# Changing a nanobody against the toxin RelE, step by step

The target is the archaeal addiction module toxin RelE, or possibly one domain of it: MVEIKSIVTTDSFRADVKKIRDKSLKERLQKQIEKVAENPNFGRPLRYDLRGEWSVRVKPYRLIYKVEGDKLILLRFEHRKEAYEG

The starting nanobody, numbered sequentially along its chain: EVQLVESGGGLVQPGGSLRLSCAASGFDPFLYEMSWVRQAPGKGLEWVATINILLGRADYVDSVKGRFTISRDNAKKSLYLQMNSLRAEDTAVYYCAAAELTERPPRGYFDYRGQGTLVTVSS

In silico complex, binder last:
């Protein structure tokens, strides 16, 4: 199990989060980030393209992240379209 | 708009203790990390401690390890620095600071810094 020692955000993630007006959504996102940091395997891998990206759901959105060494990288926070079998 | 206000500084004897507080507002913890930095008279800024609010993980400059503890209280939106076994060389203005959690190298300045609180360690 890899122990996460730092969290880094991308420009895309920061832009996505700036759109959030809902305090409850921000709190749920924060809690999910905490869970991922404790166990990066908590989410689901986006394995098909082998880029090492993972996701966790923060309904109706999902957090896209990856791990490099002991660093957790928050990549995007995007709306999940349920009509597309994702 | 991030705002940082420090308090708790004062005069203390060597070997004594102080607890500094930083009231923080206007930011999301998953975008920033928080630090204490200090400036001794006539010297530049020295990094003291950093906490990742989400990880609860702290890191310290070697000279304060085992004596200082950085912590947070989410309910009060506050950051703390517990300083024990104080020494004369700890005399400084202490600042609470915030920096974005970015992939870029350090920038030389924090994105935000408070006004500071003076700690004097003297007999």
């Amino acid at each position: 199990m890899v122990e996460i020692k730092s969290i880094v955000t991308t420009d895309s993630f920061r832009a996505d989060v700036k759109k959030i007006r809902d305090k409850s959504l921000k709190e749920r996102l924060q809690k999910q980030i905490e869970k991922v940091a404790e166990n990066p395997n908590f989410g689901r891998p986006l394995r098909y393209d082998l880029r090492g990206e993972w996701s966790v759901r923060v309904k109706p959105y999902r957090l896209i992240y990856k791990v490099e060494g002991d660093k957790l990288i928050l990549l995007r926070f995007e709306h999940r379209k349920e009509a597309y079998e994702g | 708009e991030v705002q940082l206000v420090e308090s708790g500084g004062g005069l203390v004897q060597p070997g004594g203790s102080l607890r500094l507080s930083c009231a923080a507002s206007g930011f999301d913890p998953f975008l920033y990390e928080m630090s204490w930095v200090r400036q001794a008279p006539g010297k530049g800024l020295e990094w003291v401690a950093t906490i990742n609010i989400l990880l609860g993980r702290a890191d310290y400059v070697d000279s304060v390890k085992g004596r200082f503890t950085i912590s947070r209280d989410n309910a009060k939106k506050s950051l703390y620095l517990q300083m024990n076994s104080l020494r004369a060389e700890d005399t400084a203005v202490y600042y609470c600071a915030a920096a974005e959690l970015t992939e870029r190298p350090p920038r030389g300045y924090f994105d935000y810094r408070g006004q500071g609180t003076l700690v004097t360690v003297s007999s």

All structures and outcomes here are computed predictions, and none has been checked by experiment.

## Leu55 to Met

The first step changes binder Leu55, a CDR2 residue that rests against target Ile4, Lys5, Ser6 and Ile7. The variant is predicted to bind worse, so the starting sequence remains the working design. No reliable placement on RelE emerges. This stretch may suit compact, branched leucine better than longer, more flexible methionine.

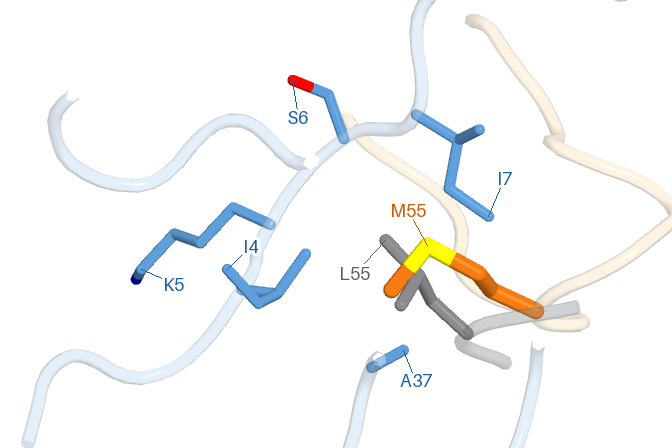
Leu55 to Met near target Ile4 to Ile7, with the old side chain gray, the new one orange and target residues blue. In every panel, a dashed line is a polar contact in that particular model; some don't hold up in repeat predictions, and the text doesn't count them.

## Glu103 to Leu

In CDR3, binder Glu103 only grazes target Val8, Thr9, Thr10 and Ile73. Leucine comes out level in the prediction and is not kept. It settles against target Val8, but this small hydrophobic contact apparently offers no net gain.

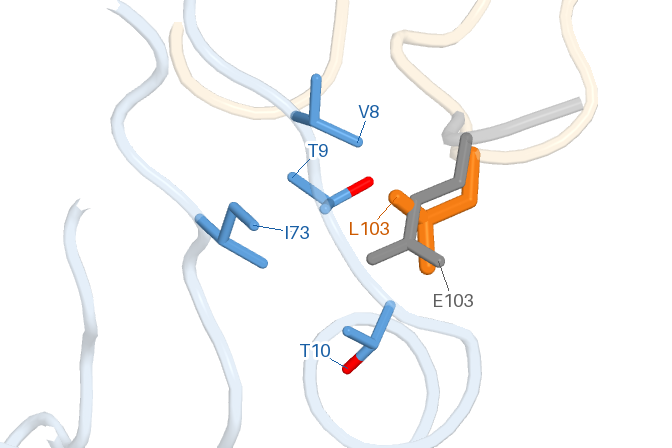
Glu103 to Leu beside target Val8, Thr9, Thr10 and Ile73.

## Thr102 to Tyr and Glu103 to Met

Binder Thr102 lightly brushes target Val8, Thr9 and Arg14, next to the equally loose Glu103. Changed together, they underperform in silico, and both changes are dropped. The binding position becomes uncertain. Tyrosine's ring may crowd the loop, though its effect cannot be separated from methionine's.

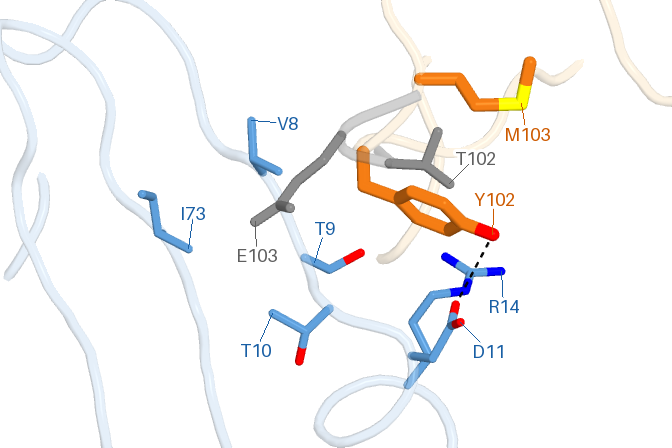
Thr102 to Tyr and Glu103 to Met near target Val8, Thr9, Arg14 and Ile73.

## Pro29 to Glu and Glu103 to Asp

This step replaces CDR1's Pro29, which just reaches target Gln30, and shortens binder Glu103 while keeping its charge. The pair comes out ahead in the prediction and enters the working design.

Asp103 lies against target Val8 and Thr10 and forms a backbone hydrogen bond with Thr9. Binder Arg104 gains a salt bridge to target Asp11, while binder Arg57 loses its packing against target Glu3 and its hydrogen bond to Ile4. Glu29 makes no lasting contact. A closer fit of CDR3 is a plausible cause, but replacing proline could also help CDR1.

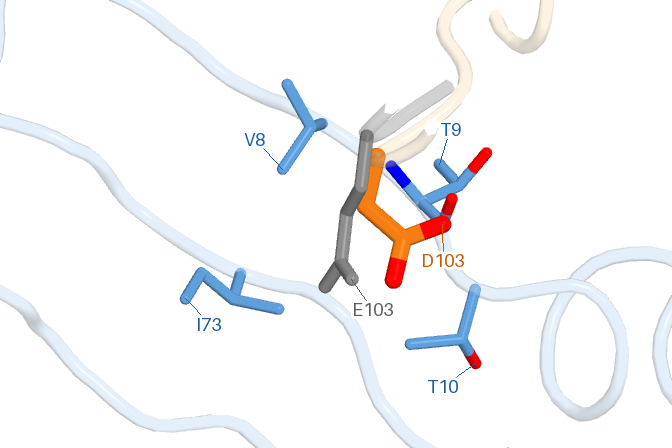
Glu103 to Asp beside target Val8, Thr9 and Thr10.

## Asp28 to Thr

Binder Asp28, in CDR1, leans on target Lys26 and forms a salt bridge with it. Predicted binding is about the same with threonine, so aspartate stays. Thr28 hydrogen-bonds to the lysine, suggesting that a neutral polar partner can serve. Elsewhere, binder Leu31 gains contact with target Arg14, and binder Asp103 trades target Thr9 and Thr10 for a salt bridge to Lys71.

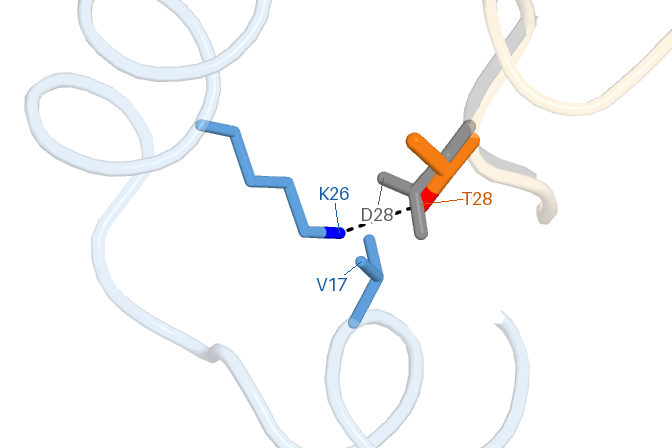
Asp28 to Thr near target Val17 and Lys26.

## Ile53 to Met, Glu100 to Asp and Asp103 to Tyr

Binder Ile53, in CDR2, skims target Gln30 and Glu34. In CDR3, Glu100 forms a salt bridge with target Arg14, and Asp103 lies along target Val8 to Thr10. The triple change falls far behind in the prediction and is discarded. With no dependable model of the complex, contacts cannot show which change is responsible.

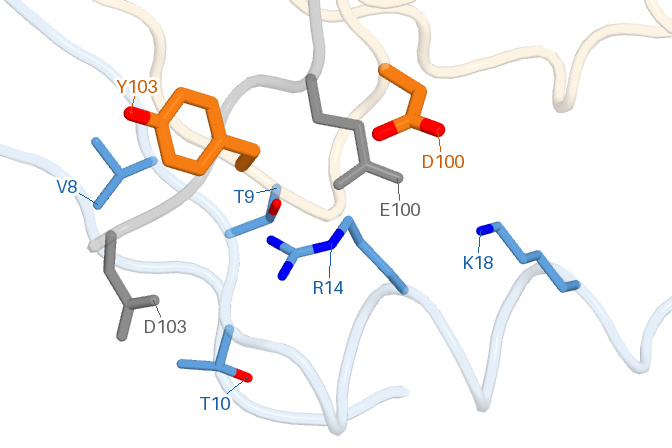
Asp103 to Tyr and Glu100 to Asp, overlaid on the earlier pose, near target Val8, Thr10 and Arg14.

## Asp103 to Tyr

Now tyrosine alone replaces binder Asp103, the partner of target Val8, Thr9 and Thr10. The variant performs about equally in silico, and Asp103 is retained. The ring meets target Val8 and Ile73, perhaps offsetting the lost salt bridge between binder Arg104 and target Asp11. The previous step's loss therefore probably involves Met53, Asp100 or the combination.

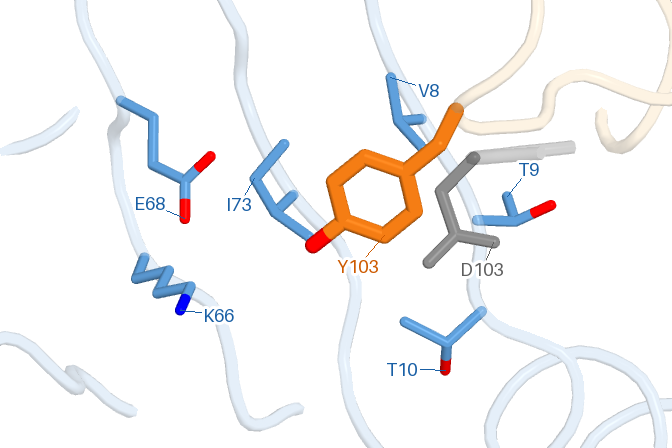
Asp103 to Tyr near target Val8, Thr9, Thr10 and Ile73.

## Thr102 to Leu

Binder Thr102, at the fringe of target Val8, Thr9 and Arg14, becomes a larger, nonpolar residue. The prediction puts this variant behind, and threonine stays. Leu102 scarcely reaches target Val8, while binder Asp103 loses its hold on target Thr9 and Thr10. The extra bulk may shift the loop without adding useful packing.

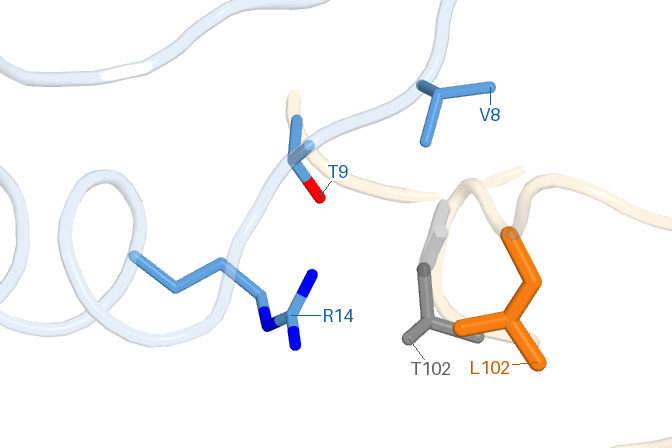
Thr102 to Leu beside target Val8, Thr9 and Arg14.

## Asp28 to Asn and Leu55 to Pro

Binder Asp28 pairs with target Lys26, and binder Leu55 covers target Ser6 and Ile7. With both replaced, the nanobody is predicted to bind far worse, and neither change is kept. It has no well-defined position on the target. Proline is the likelier cause, since it restricts the backbone and position 28 has already tolerated losing its charge.

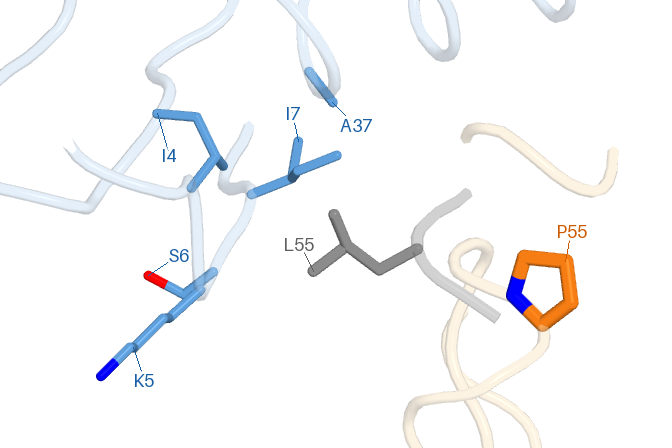
Leu55 to Pro, overlaid on the earlier pose, near target Ser6 and Ile7.

## Leu101 to Trp

In CDR3, binder Leu101 uses its backbone to hydrogen-bond with target Thr9. Tryptophan underperforms by a wide margin in silico and is set aside. The complex cannot be modelled with confidence. Backbone bonds need close approach and precise alignment, which a large indole ring may prevent.

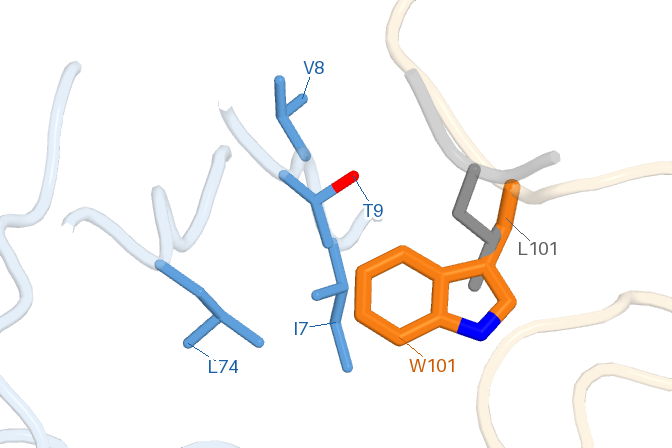
Leu101 to Trp near target Ile7, Val8, Thr9 and Leu74.

## Leu54 to His

Binder Leu54, in CDR2, sits against target Ile7 and Ile33. Histidine leaves predicted binding essentially unchanged, and the working design keeps leucine. The ring touches the same isoleucines, so it seems an adequate stand-in. Binder Phe30 gains contact with target Phe13, Val17 and Lys26, while binder Asp28 and Asp103 give up some of their contacts.

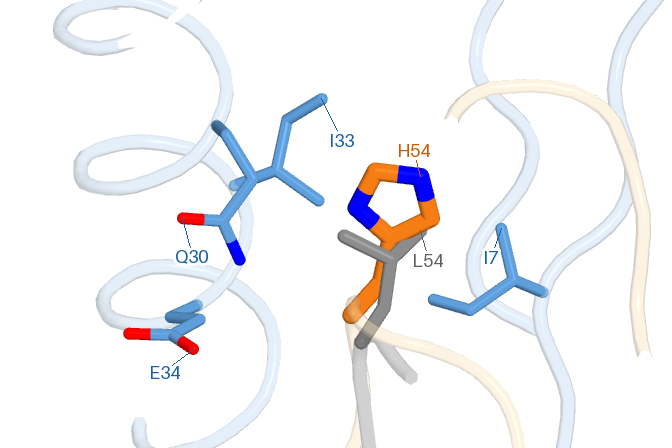
Leu54 to His beside target Ile7 and Ile33.

## Glu100 to Ala

Binder Glu100 lies against target Arg14 and pairs with its positive charge. Alanine outperforms it in silico and is carried forward.

Ala100 still touches the arginine, without the salt bridge. Binder Leu31 gains contact with target Arg14, and binder Asp28 with target Val17, although binder Phe30 leaves target Ile33. Binder Asp103 exchanges target Thr9 and Thr10 for a salt bridge to Lys71. A small, neutral side chain may let CDR1 settle more favorably. Exposed salt bridges often contribute little, because water already solvates both charges well.

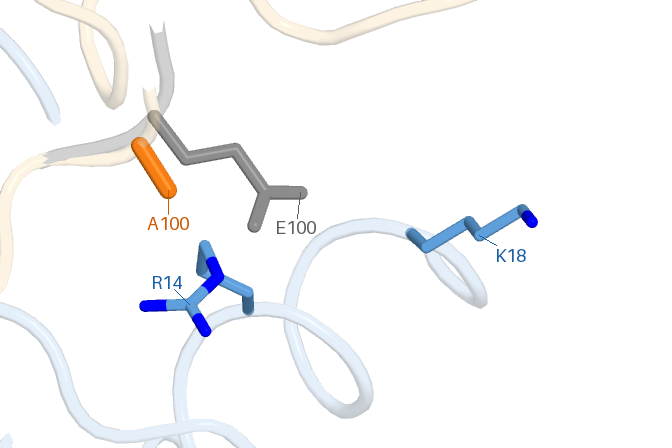
Glu100 to Ala near target Arg14 and Lys18.

## Thr102 to Phe

An aromatic ring replaces binder Thr102, which still makes only glancing contact with target Val8, Thr9 and Arg14. The variant comes out far behind in the prediction and is not adopted. The nanobody docks differently, with Phe102 against target Ile7, Thr9 and Ile33. The ring probably cannot fit the earlier arrangement, so its new contacts come at the expense of the wider interface.

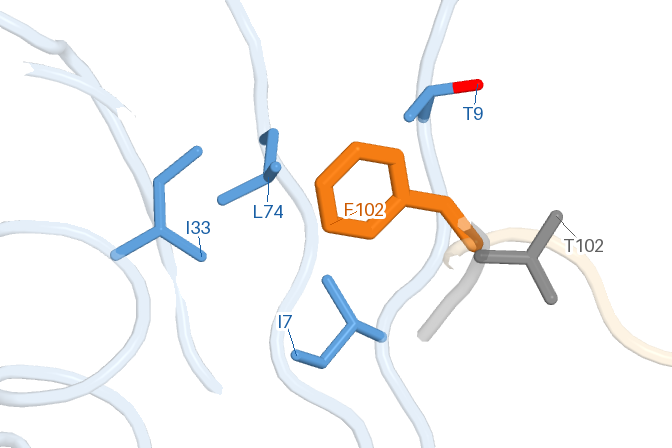
Thr102 to Phe near target Ile7, Thr9 and Ile33, with the earlier binder overlaid on the variant's pose.

## Phe30 to Asp, Tyr32 to Trp and Asp103 to Gln

In CDR1, Phe30 rests on target Leu29 and Gln30, and Tyr32 brushes target Arg14. Binder Asp103 pairs with target Lys71. Predicted binding is far worse after the three changes, which are all dropped. No trustworthy pose results. Putting a charge against a hydrophobic patch is a likely cost, but this step does not isolate Asp30.

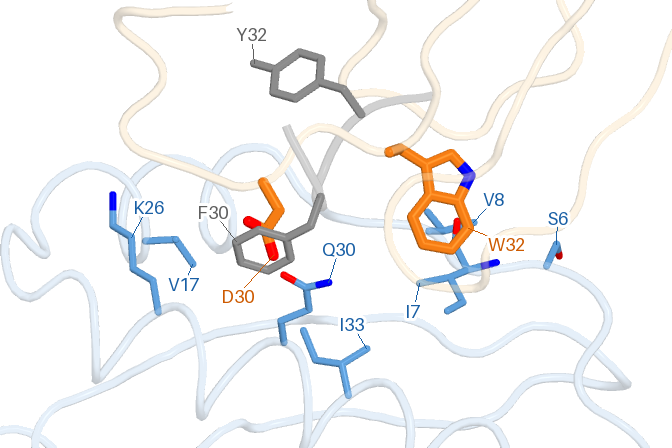
Phe30 to Asp and Tyr32 to Trp, overlaid on the earlier pose, with target Val17, Lys26, Gln30 and Ile33.

## Leu54 to Asn and Leu55 to Tyr

These neighboring CDR2 leucines together cover target Ser6, Ile7 and Ile33. Their replacements underperform heavily in silico, so both leucines remain. The variant's placement is unresolved. Polar asparagine may cover the isoleucines poorly, and tyrosine may be the wrong shape for a position where even methionine is disfavored.

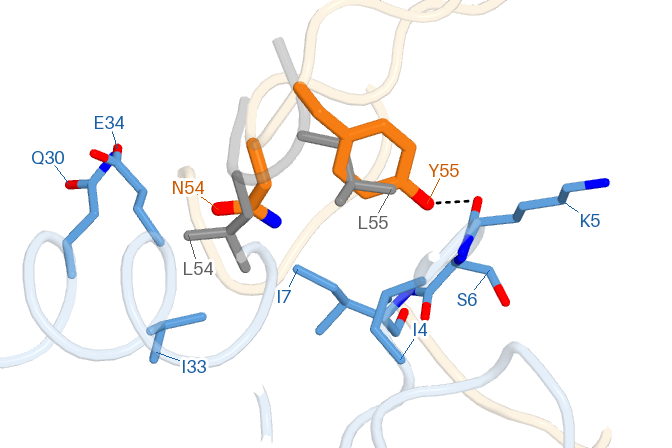
Leu54 to Asn and Leu55 to Tyr near target Ser6, Ile7 and Ile33.

## Phe30 to Leu and Thr102 to Ser

Two binder side chains shrink: Phe30, which meets target Leu29 and Gln30, and Thr102, which skirts target Val8, Thr9 and Arg14. The result is predicted to bind far worse and is discarded.

Leu30 touches target Lys26, Leu29 and Gln30, and Ser102 grazes target Val8. Binder Leu31 and Leu54 gain packing, while binder Asp28 and Ala100 lose some. These mixed shifts do not explain so large a loss, and either change could be responsible.

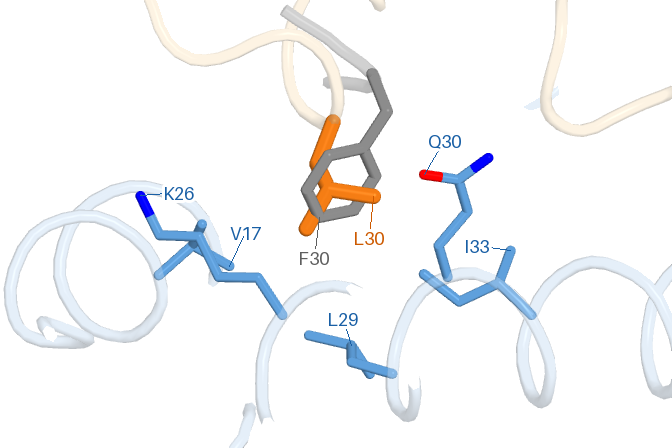
Phe30 to Leu beside target Lys26, Leu29 and Gln30.

## Arg57 to Lys, Ala58 to Thr and Thr102 to Val

In CDR2, Arg57 forms a salt bridge with target Glu3 and lies against Lys5, while binder Ala58 has no stable target partner. Binder Thr102 remains at the edge of the interface. This combination comes out ahead in the prediction and becomes the working design.

Neither Lys57 nor Thr58 holds a steady contact, and Val102 brushes the same residues as threonine, so the contacts leave the gain unexplained. Valine preserves threonine's size and branching, which may suit the loop, but no single change can take the credit.

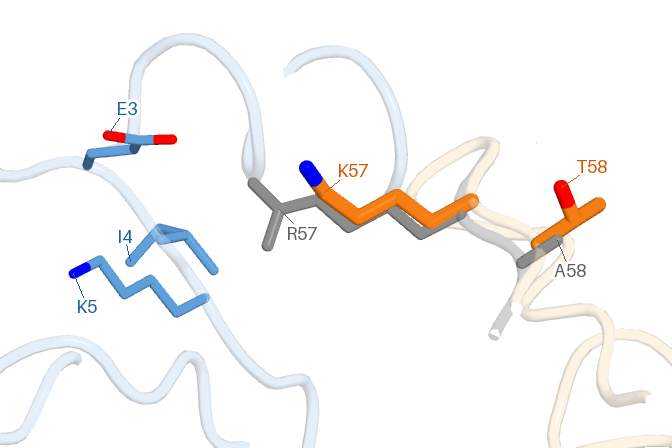
Arg57 to Lys and Ala58 to Thr near target Glu3, Ile4 and Lys5.

## Leu31 to Tyr and Leu101 to Asn

Binder Leu31 nestles among target Thr9, Phe13, Arg14 and Val17. Binder Leu101 touches target Ile7 and bonds through its backbone to Thr9. The prediction places the double change far behind, and the working design stands. No convincing complex emerges. Tyrosine may overfill its site and asparagine may sacrifice hydrophobic contact, though their effects are not separated.

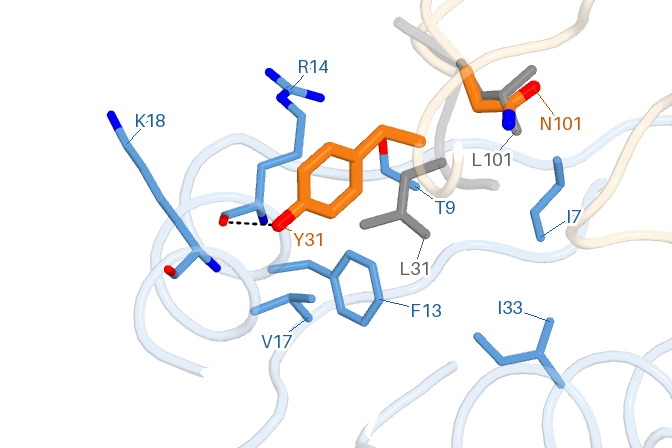
Leu31 to Tyr and Leu101 to Asn near target Ile7, Thr9, Phe13, Arg14 and Val17.

## The resulting design

The best design carries Pro29 to Glu, Arg57 to Lys, Ala58 to Thr, Glu100 to Ala, Thr102 to Val and Glu103 to Asp. It is predicted to bind far better than the starting nanobody, with a confidently modelled interface.

Its sequence: EVQLVESGGGLVQPGGSLRLSCAASGFDEFLYEMSWVRQAPGKGLEWVATINILLGKTDYVDSVKGRFTISRDNAKKSLYLQMNSLRAEDTAVYYCAAAALVDRPPRGYFDYRGQGTLVTVSS

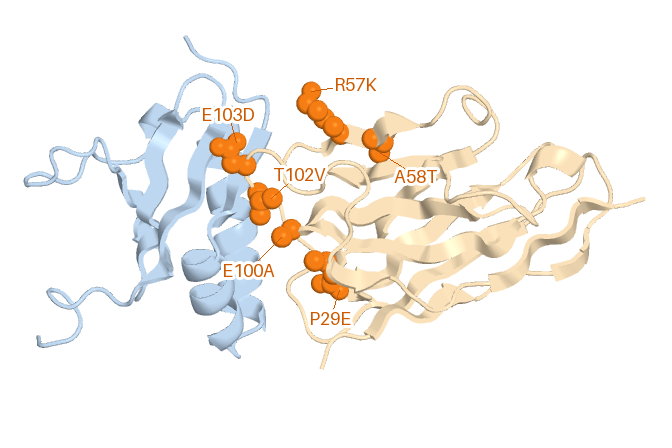
The whole final complex, with RelE pale blue, the nanobody pale orange and side chains that differ from the start as orange spheres.

## What RelE wants from a binder

The predictions favor hydrophobic side chains of well-matched size across the target's Ser6 to Thr9 strand and the nearby helices. In CDR1, Phe30 meets target Leu29 and Gln30, and Leu31 fits among target Thr9, Phe13, Arg14 and Val17. Binder Leu54, Leu55 and Leu101 gather around target Ile7, and Leu101 also supplies backbone hydrogen bonding to target Thr9. Single changes support leucine at 55 and 101, whereas the case for Phe30 and Leu31 rests on combined changes. Position 54 also accepts histidine.

Charge pairing appears less important. Binder Asp28 and Asp103 pair with target Lys26 and Lys71, yet threonine at 28 and tyrosine at 103 do about as well where tried. Facing target Arg14, alanine is favored over glutamate at binder position 100.

At binder position 102, the predictions favor a small, branched side chain such as threonine or valine. They argue against added bulk at 101 or 102, against replacing Leu55 and, less certainly, against charged or small polar residues in the hydrophobic center of the interface.